# Reshaping an antibody Fv against a kinase-family protein, edit by edit

The target is a protein kinase domain-containing protein, and the chain shown may be only one of its domains. The binder is an antibody Fv: a heavy-chain variable domain (prefix H:) and a light-chain variable domain (prefix L:). Residues are numbered sequentially along each chain shown.

Target: MINHGKVRSTEKPENILIDEKSVWVHTNIEPICETIDEHEFNGYEYDMIQYDKDEYIKYITENQNQQITDVQLALVEIYESMGV

Starting design: VH: QVQLQESGPGLVAPSQSLSITCTVSGFSLTDYSVNWVRQPPGKGLEWLGMILWDDNKYYNSALKSRLSISKDNSKSQVFLKMNSLHTDDTARYYCARLPQPPRDYWGQGTTVTVSS VL: DIVLTQSPASLSASVGETVTITCRASGNIGGNLAWYQQKQGKSPQLLVYYAKILKDGVPSRFSGSGSGTQYSLKINSLQPDDFGSYYCQHTFSPYTFGGGTKLEIK

The two are predicted to dock like this:
Amino acid sequence: MINHGKVRSTEKPENILIDEKSVWVHTNIEPICETIDEHEFNGYEYDMIQYDKDEYIKYITENQNQQITDVQLALVEIYESMGV
Amino acid sequence: QVQLQESGPGLVAPSQSLSITCTVSGFSLTDYSVNWVRQPPGKGLEWLGMILWDDNKYYNSALKSRLSISKDNSKSQVFLKMNSLHTDDTARYYCARLPQPPRDYWGQGTTVTVSS
Amino acid sequence: DIVLTQSPASLSASVGETVTITCRASGNIGGNLAWYQQKQGKSPQLLVYYAKILKDGVPSRFSGSGSGTQYSLKINSLQPDDFGSYYCQHTFSPYTFGGGTKLEIK
């Protein structure tokens, strides 16, 4: 995982871009117009994180497993409260 | 898949006009800008201009009196026109999306020779 | 227009050497600089975006650096596949390319 921090692009990035070896995650995407010495930059500024594909699969798999566990625990609590 | 492909005349006489078409696929011209770049034989890259998604245009200042860029969003085509050709305009002409992290997209280029 | 001055215009080096190519902008471009590689007879290909970010699949022996008006591309441990031409480019409208650097085998 490489956190590139805040970066700029002339075109709007997709939130999640699956590339040849990496998955690129883009957040806090904002349009920007900036003038430096009479020249204009028009584009977007955003936070960029680069994952290896194996890292990203592991990350989303762990998050999905955690969400499933949380739902299962919530269902048990709901069921037990109804029987009382 | 994003693709760009140039189609041009090949051979053009001096003082005539050049017209090149860039046909794009895999993206909409209403969402992305397209650039024109040329490269004379054995020489470096020269940016010619671009047409933005919102139809705004920018041109290389040295060439802008001879250049016109337009597009047809419904046909997915971008057009380059250059007037008053000289032999120095002999080059490979590319259309491209630049820069486009994490990837760039270039056409193959089309060679235009300006000769009598 | 912002002018990009690339140095050197040509460079001969051996496999295994380390080389550095420089790009100087006539005005501050705030890191909005890309590097491209072009091999003989091929379209240019992006190597580095936003001065420092490697395109996916570019070997880590390539690195970009710089800010303001001064930028560099460094290639460690040159490989046979690295020979070709290199161009810098900025993204303030209107855009410009540097004059190029031809990297040749010694």

All structures and binding results here are computed; none has been measured.

The site is mostly strands, joined by loops. It mixes greasy residues (Val7, Leu17, Trp24, Ile36, Phe41, Met48) with charged ones (Arg8, Glu11, Lys12, Asp19, Lys21, Asp37, Glu40).

In the starting model, the third heavy-chain loop (CDR-H3) runs along the target's Ser9 to Glu11 and reaches Leu17, Asp19 and Trp24. On the light chain, L:Ile53 sits among the target's His4, Val7, Trp24 and Met48, L:Asp56 bonds around Lys21 and Ser22, and L:Phe92 covers Ile36 to Phe41. Each mutant below is compared with the template, meaning the best design so far.

## H:Proline 99 to glycine

This edit, in CDR-H3, is predicted to strengthen binding, and the mutant becomes the new template. H:Pro99 makes one hydrogen bond, from its backbone to the target's Thr10. H:Gly99 keeps a backbone bond to Thr10 and adds backbone-to-backbone bonds with Thr10 and Glu11. L:Tyr95 also gains a hydrogen bond to Thr10, while H:Arg97 loses its salt bridge with Glu11. Glycine is small and flexible, which probably lets the loop follow the target's backbone more closely.

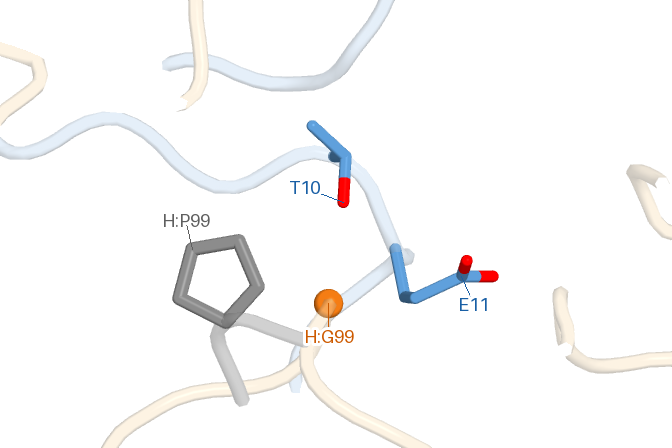
H:proline 99 to glycine beside the target's Thr10 and Glu11, with the old side chain in gray, the new one in orange and the target in blue. Only one of the repeated predictions is pictured each time, with dashes for its possible hydrogen bonds; the description keeps to bonds found in a majority of the models.

## L:Asparagine 32 to leucine

Changing this CDR-L1 residue gives a mutant that scores below the template in the prediction, so the template stays. L:Asn32 rests against the target's Phe41; L:Leu32 touches both Phe41 and Arg8. Nearby, L:Tyr50 gains hydrogen bonds to Tyr46 and to the backbone of Arg8. In exchange, H:Pro101 leaves Ser9, L:Ile53 leaves Val7, and L:Tyr49 moves from Met48 to Trp24. Leucine's own contacts look favorable, so the listed contacts do not clearly explain the drop.

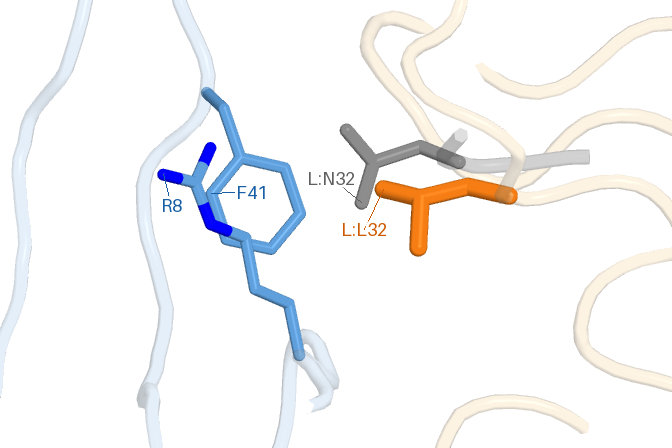
L:asparagine 32 to leucine beside the target's Arg8 and Phe41.

## L:Lysine 52 to tyrosine

This CDR-L2 mutant comes out behind in the prediction, and the template is unchanged. L:Lys52 has no steady contact with the target. L:Tyr52 gains one, a side-chain hydrogen bond to the backbone of His4. The contacts show a gain and no matching loss, so the reason for the weaker result remains open.

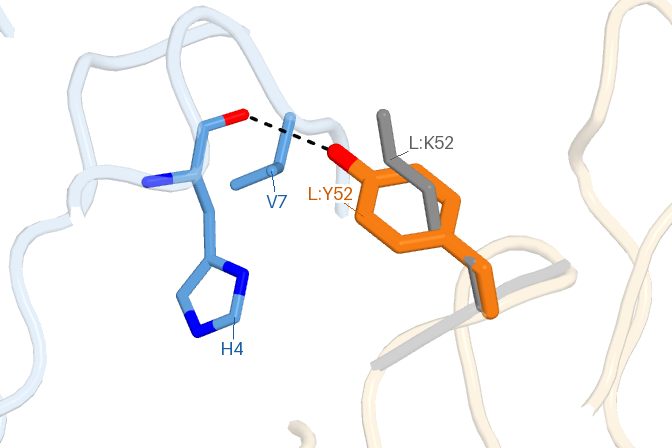
L:lysine 52 to tyrosine beside the target's His4 and Val7.

## L:Isoleucine 53 to serine, L:aspartate 56 to tyrosine, L:serine 93 to threonine

Together, these three edits are predicted to weaken binding by a large margin, and the template is kept. The model cannot place any of the three new side chains reliably. In the template, L:Ile53 packs against His4, Val7, Trp24 and Met48. L:Asp56 bonds to the side chain of Ser22 and to the backbone of Glu20, Lys21 and Ser22, even though its negative charge lies near Asp19. L:Ser93, in CDR-L3, only grazes His39 and Glu40. Serine offers far less greasy surface than isoleucine, which may contribute, but this mutant cannot show which edit does the damage.

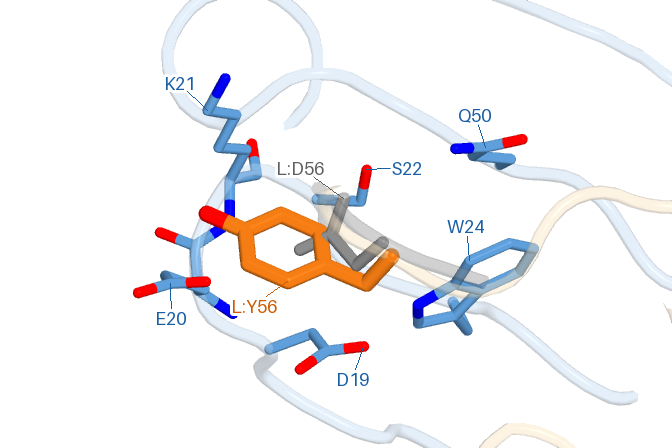
L:aspartate 56 to tyrosine, with the mutant laid onto the earlier design's pose, beside the target's Asp19, Glu20, Lys21, Ser22, Trp24 and Gln50.

## H:Tyrosine 32 to methionine, L:tyrosine 49 to phenylalanine, L:lysine 52 to tyrosine

This triple mutant is expected to be a stronger binder than the template, and it replaces it. H:Met32, in CDR-H1, still packs on the target's Glu11, as the tyrosine did. L:Phe49, a framework residue, touches Trp24 as well as Met48. L:Tyr52 again bonds to the backbone of His4. L:Ile53 gives up Val7 and Met48 but keeps His4 and Trp24. Since L:Tyr52 alone was predicted to be weaker in this same template, the gain seems to depend on the other edits or on the combination. The contacts cannot divide the credit further.

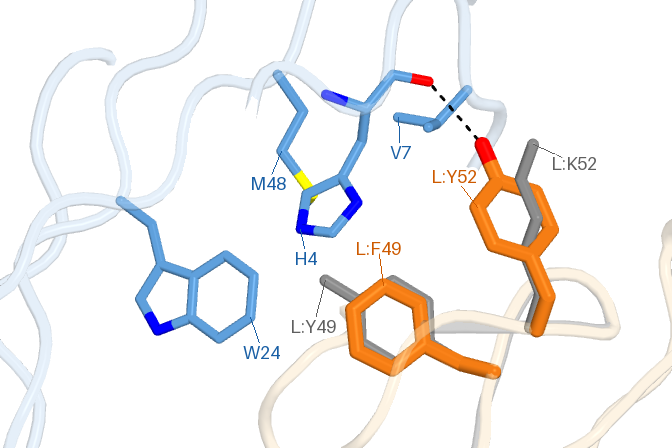
L:tyrosine 49 to phenylalanine and L:lysine 52 to tyrosine beside the target's His4, Val7, Trp24 and Met48.

## L:Asparagine 28 to arginine

Here the prediction hardly moves: this CDR-L1 mutant scores level with the template and is not carried forward. L:Asn28 packs on the target's Ile36. L:Arg28 turns to Asp37 instead, with a salt bridge, packing and a backbone hydrogen bond. Opposite charges suit each other, but H:Met32 loses Glu11 and H:Gly99 loses its backbone pairing with Thr10, which may cancel the benefit.

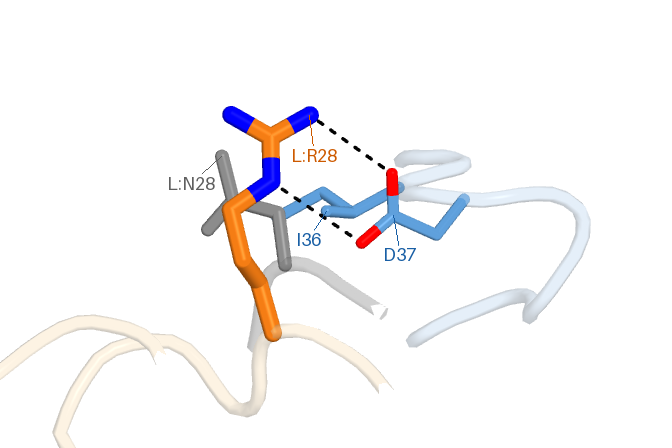
L:asparagine 28 to arginine beside the target's Ile36 and Asp37.

## H:Glycine 99 to serine, L:tyrosine 50 to glutamine, L:isoleucine 53 to glutamine

The mutant with these three edits falls far below the template in predicted binding, and the template remains. None of the new residues has a dependable position in the model. The template's H:Gly99 bonds through its backbone to Thr10 and Glu11, L:Tyr50 packs on Val7 and Arg8, and L:Ile53 packs on His4 and Trp24. The two glutamines put polar groups where an aromatic and a greasy side chain had been, a plausible cause, though the edits are not separated.

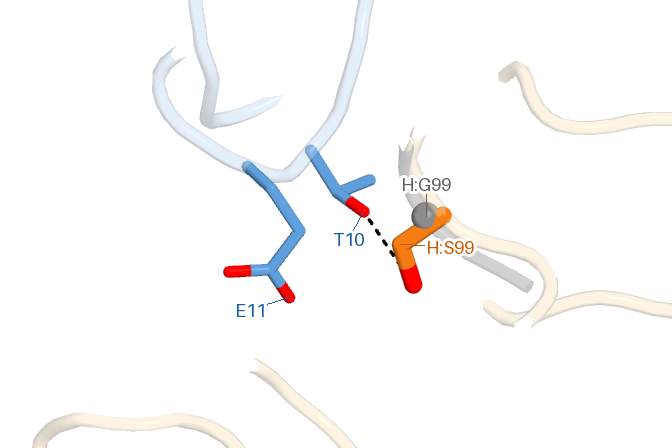
H:glycine 99 to serine beside the target's Thr10 and Glu11.

## H:Glycine 99 to lysine

This single edit is predicted to weaken binding, so the template holds. The glycine's backbone bonds to Thr10 and Glu11 give way to a lysine that only brushes Arg8, Ser9 and Thr10. H:Pro101 gains contact with Tyr46, but H:Gln100 loses its side-chain bond to the backbone of Lys12. The likely problem is that a long side chain is added without finding a steady partner.

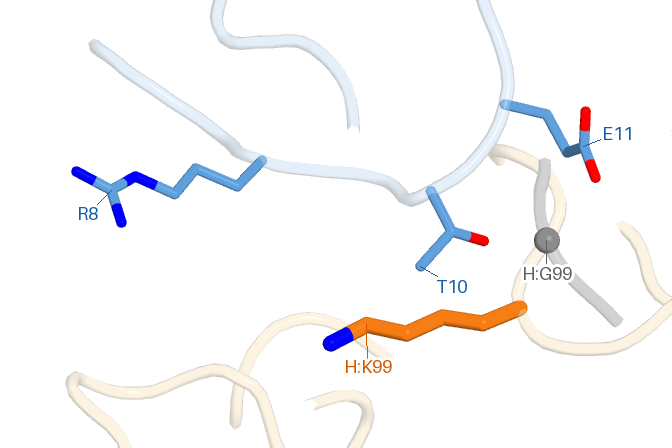
H:glycine 99 to lysine beside the target's Arg8, Thr10 and Glu11.

## L:Asparagine 32 to tryptophan

In the prediction this mutant and the template are about equal, and the template stays. L:Trp32 leaves Phe41 and packs on the target's Val7 and Arg8. H:Ser33 gains a bond to Thr10, while H:Leu52 and H:Trp53 reach Asn42 and Tyr44. Against that, H:Gly99 loses a backbone bond to Thr10, H:Gln100 loses Lys12 and H:Pro101 loses Ser9. Gains and losses appear to offset each other.

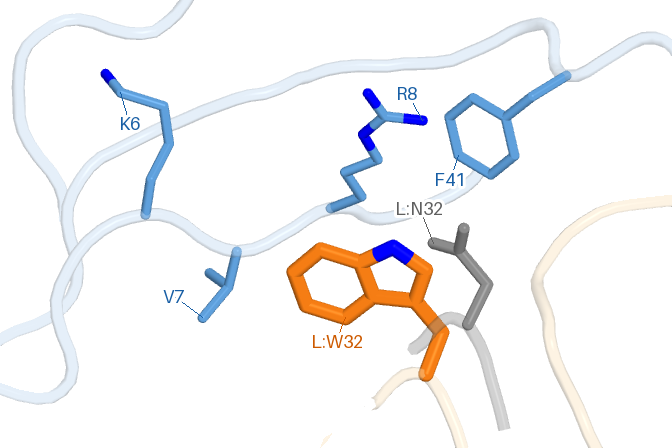
L:asparagine 32 to tryptophan beside the target's Lys6, Val7, Arg8 and Phe41.

## H:Tryptophan 53 to lysine

Predicted binding is again about the same, and this CDR-H2 edit is not adopted. H:Trp53 has no steady contact in the template, whereas H:Lys53 forms a hydrogen bond with the target's Tyr44. L:Thr91 also packs on Thr10, but H:Gln100 loses its bond to the backbone of Lys12. The new polar contact may simply be paid for by the lost one.

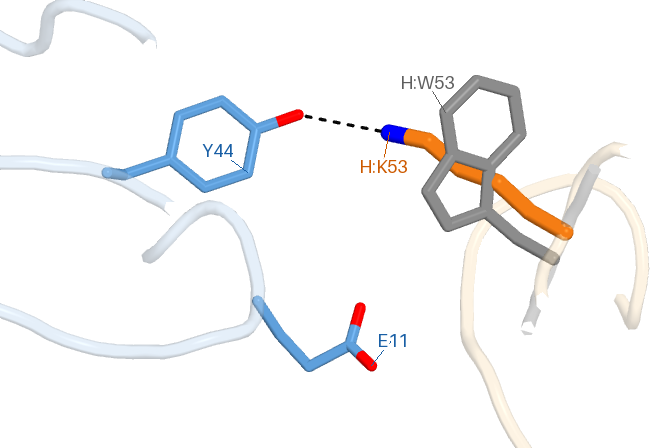
H:tryptophan 53 to lysine beside the target's Glu11 and Tyr44.

## H:Arginine 103 to phenylalanine, L:asparagine 32 to glutamate, L:isoleucine 53 to glutamine

Combined, these edits yield a mutant expected to be a much weaker binder; the template is retained. All three new side chains lack a trustworthy placement. In the template, H:Arg103 packs on Leu17 and its side chain bonds to the backbone of Ile18, L:Asn32 meets Phe41, and L:Ile53 meets His4 and Trp24. Phenylalanine's side chain cannot form arginine's hydrogen bond, which may matter, but the blame cannot be assigned to one edit.

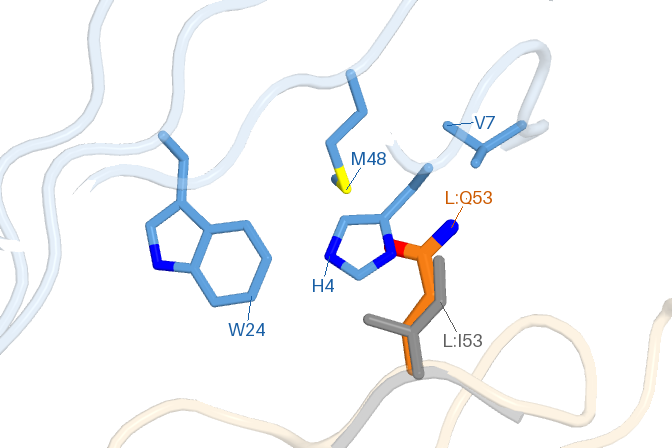
L:isoleucine 53 to glutamine, with the mutant laid onto the earlier design's pose, beside the target's His4, Val7, Trp24 and Met48.

## L:Isoleucine 53 to histidine

Alone, this edit puts the mutant behind the template in the prediction, and it is dropped. L:His53 packs on and bonds to the target's His4, but contact with Trp24 disappears, as does the bond from L:Tyr52 to the backbone of His4. H:Arg103 gains packing on Asp19. The more polar ring is probably a poorer match for Trp24 than isoleucine is.

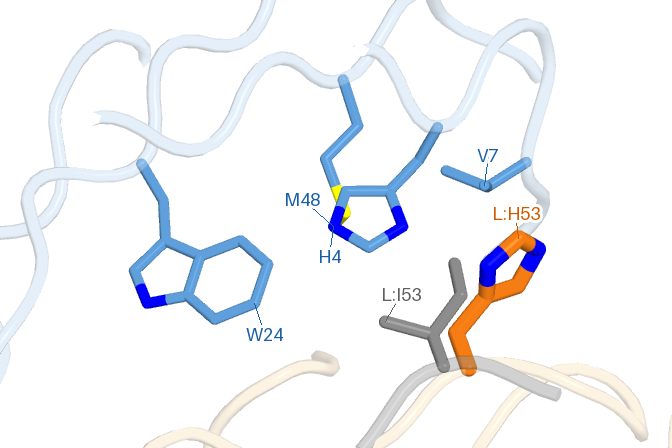
L:isoleucine 53 to histidine beside the target's His4, Val7, Trp24 and Met48.

## L:Aspartate 56 to tyrosine

With no other edit present, this change is predicted to weaken binding greatly, and the template stands. L:Asp56's bonds to Ser22 and to the backbone of Glu20, Lys21 and Ser22 are replaced by a tyrosine the model cannot position confidently. Tyrosine is bulkier and lacks the negative charge that probably suits Lys21. This edit alone is enough for a large predicted loss, although its earlier partners may still have added to theirs.

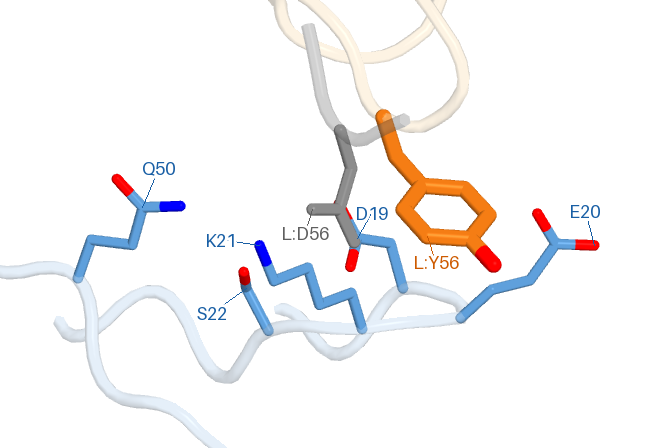
L:aspartate 56 to tyrosine beside the target's Asp19, Glu20, Lys21, Ser22 and Gln50.

## H:Glycine 99 to leucine, L:threonine 91 to alanine, L:tyrosine 95 to arginine

This triple mutant is predicted to bind about as well as the template, which is kept. H:Leu99 only skims Ser9 and Thr10, losing the glycine's backbone bonds. L:Ala91 packs on Phe41, and L:Arg95 keeps a hydrogen bond to Thr10 but not the tyrosine's packing. H:Tyr58 gains a bond to Glu40, while H:Gln100 loses Lys12 and H:Arg103 loses Leu17 and Ile18. The even result may hide opposing effects.

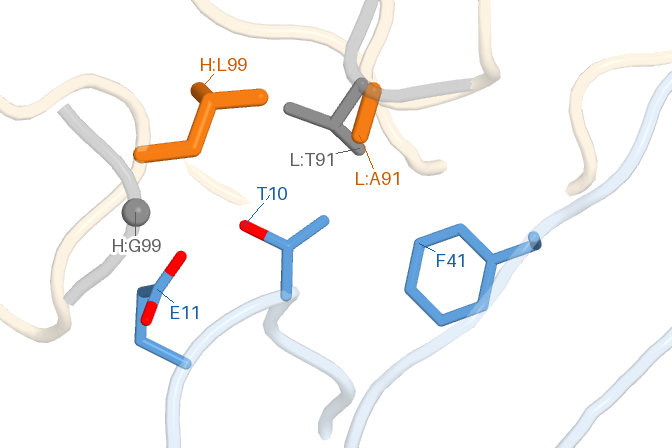
H:glycine 99 to leucine and L:threonine 91 to alanine beside the target's Thr10, Glu11 and Phe41.

## H:Arginine 103 to tyrosine

The mutant scores below the template in predicted binding, so arginine is kept. H:Tyr103 still packs on Leu17 and bonds to the backbone of Ile18, and it also packs on Asp19. What it lacks is arginine's positive charge near the negative Asp19, a likely reason for the loss.

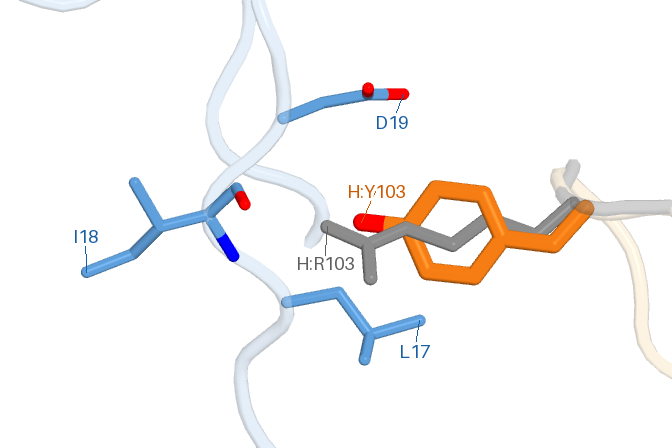
H:arginine 103 to tyrosine beside the target's Leu17, Ile18 and Asp19.

## L:Asparagine 32 to leucine, in the later template

In this template, the edit is predicted to strengthen binding, and the mutant is carried forward. As before, L:Leu32 packs on both Arg8 and Phe41. L:Thr91 gains a backbone bond to Thr10, while H:Met32 loses Glu11, H:Gly99 loses one backbone bond to Thr10 and L:Phe92 loses Glu40. The same edit scored lower before H:Met32, L:Phe49 and L:Tyr52 were present, so its value seems to depend on its surroundings. The contacts do not show how.

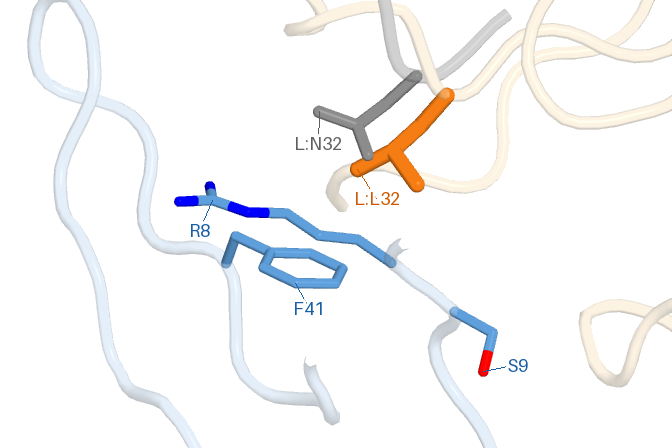
L:asparagine 32 to leucine beside the target's Arg8, Ser9 and Phe41.

## The final design

That last mutant is the best overall, and is predicted to bind far better than the starting design. It carries H:Met32, H:Gly99, L:Leu32, L:Phe49 and L:Tyr52.

Final design: VH: QVQLQESGPGLVAPSQSLSITCTVSGFSLTDMSVNWVRQPPGKGLEWLGMILWDDNKYYNSALKSRLSISKDNSKSQVFLKMNSLHTDDTARYYCARLGQPPRDYWGQGTTVTVSS VL: DIVLTQSPASLSASVGETVTITCRASGNIGGLLAWYQQKQGKSPQLLVFYAYILKDGVPSRFSGSGSGTQYSLKINSLQPDDFGSYYCQHTFSPYTFGGGTKLEIK

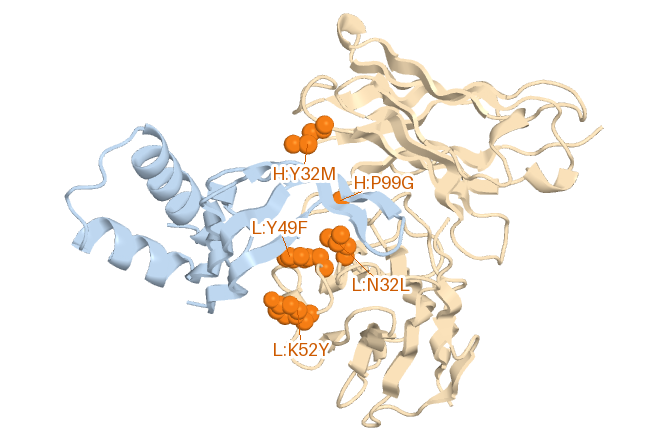
The whole final complex, with the target in pale blue, the binder in pale orange and the side chains that differ from the start as orange spheres.

## What this target wants from a binder

The clearest preference is at L:56, beside the target's Lys21 and Ser22. The predictions favor keeping aspartate, and tyrosine there should be avoided.

At L:53, against His4 and Trp24, they favor greasy isoleucine. Histidine scores lower alone; serine and glutamine appear only in mutants that fail badly with other edits.

At H:103, near Leu17 and Asp19, they favor arginine, which is both long and positive. Tyrosine is weaker, and phenylalanine is untested alone.

At H:99, facing Thr10 and Glu11, glycine beats proline and lysine. Leucine is tolerated in a combination, and serine is unresolved.

At L:32, near Arg8 and Phe41, leucine helps only in the later template, and tryptophan is neutral. H:Met32, L:Phe49 and L:Tyr52 are best treated as a set, since their separate effects are mostly unknown. L:28 and H:53 tolerate a positive side chain without predicted gain, so a new contact alone is no promise of stronger binding.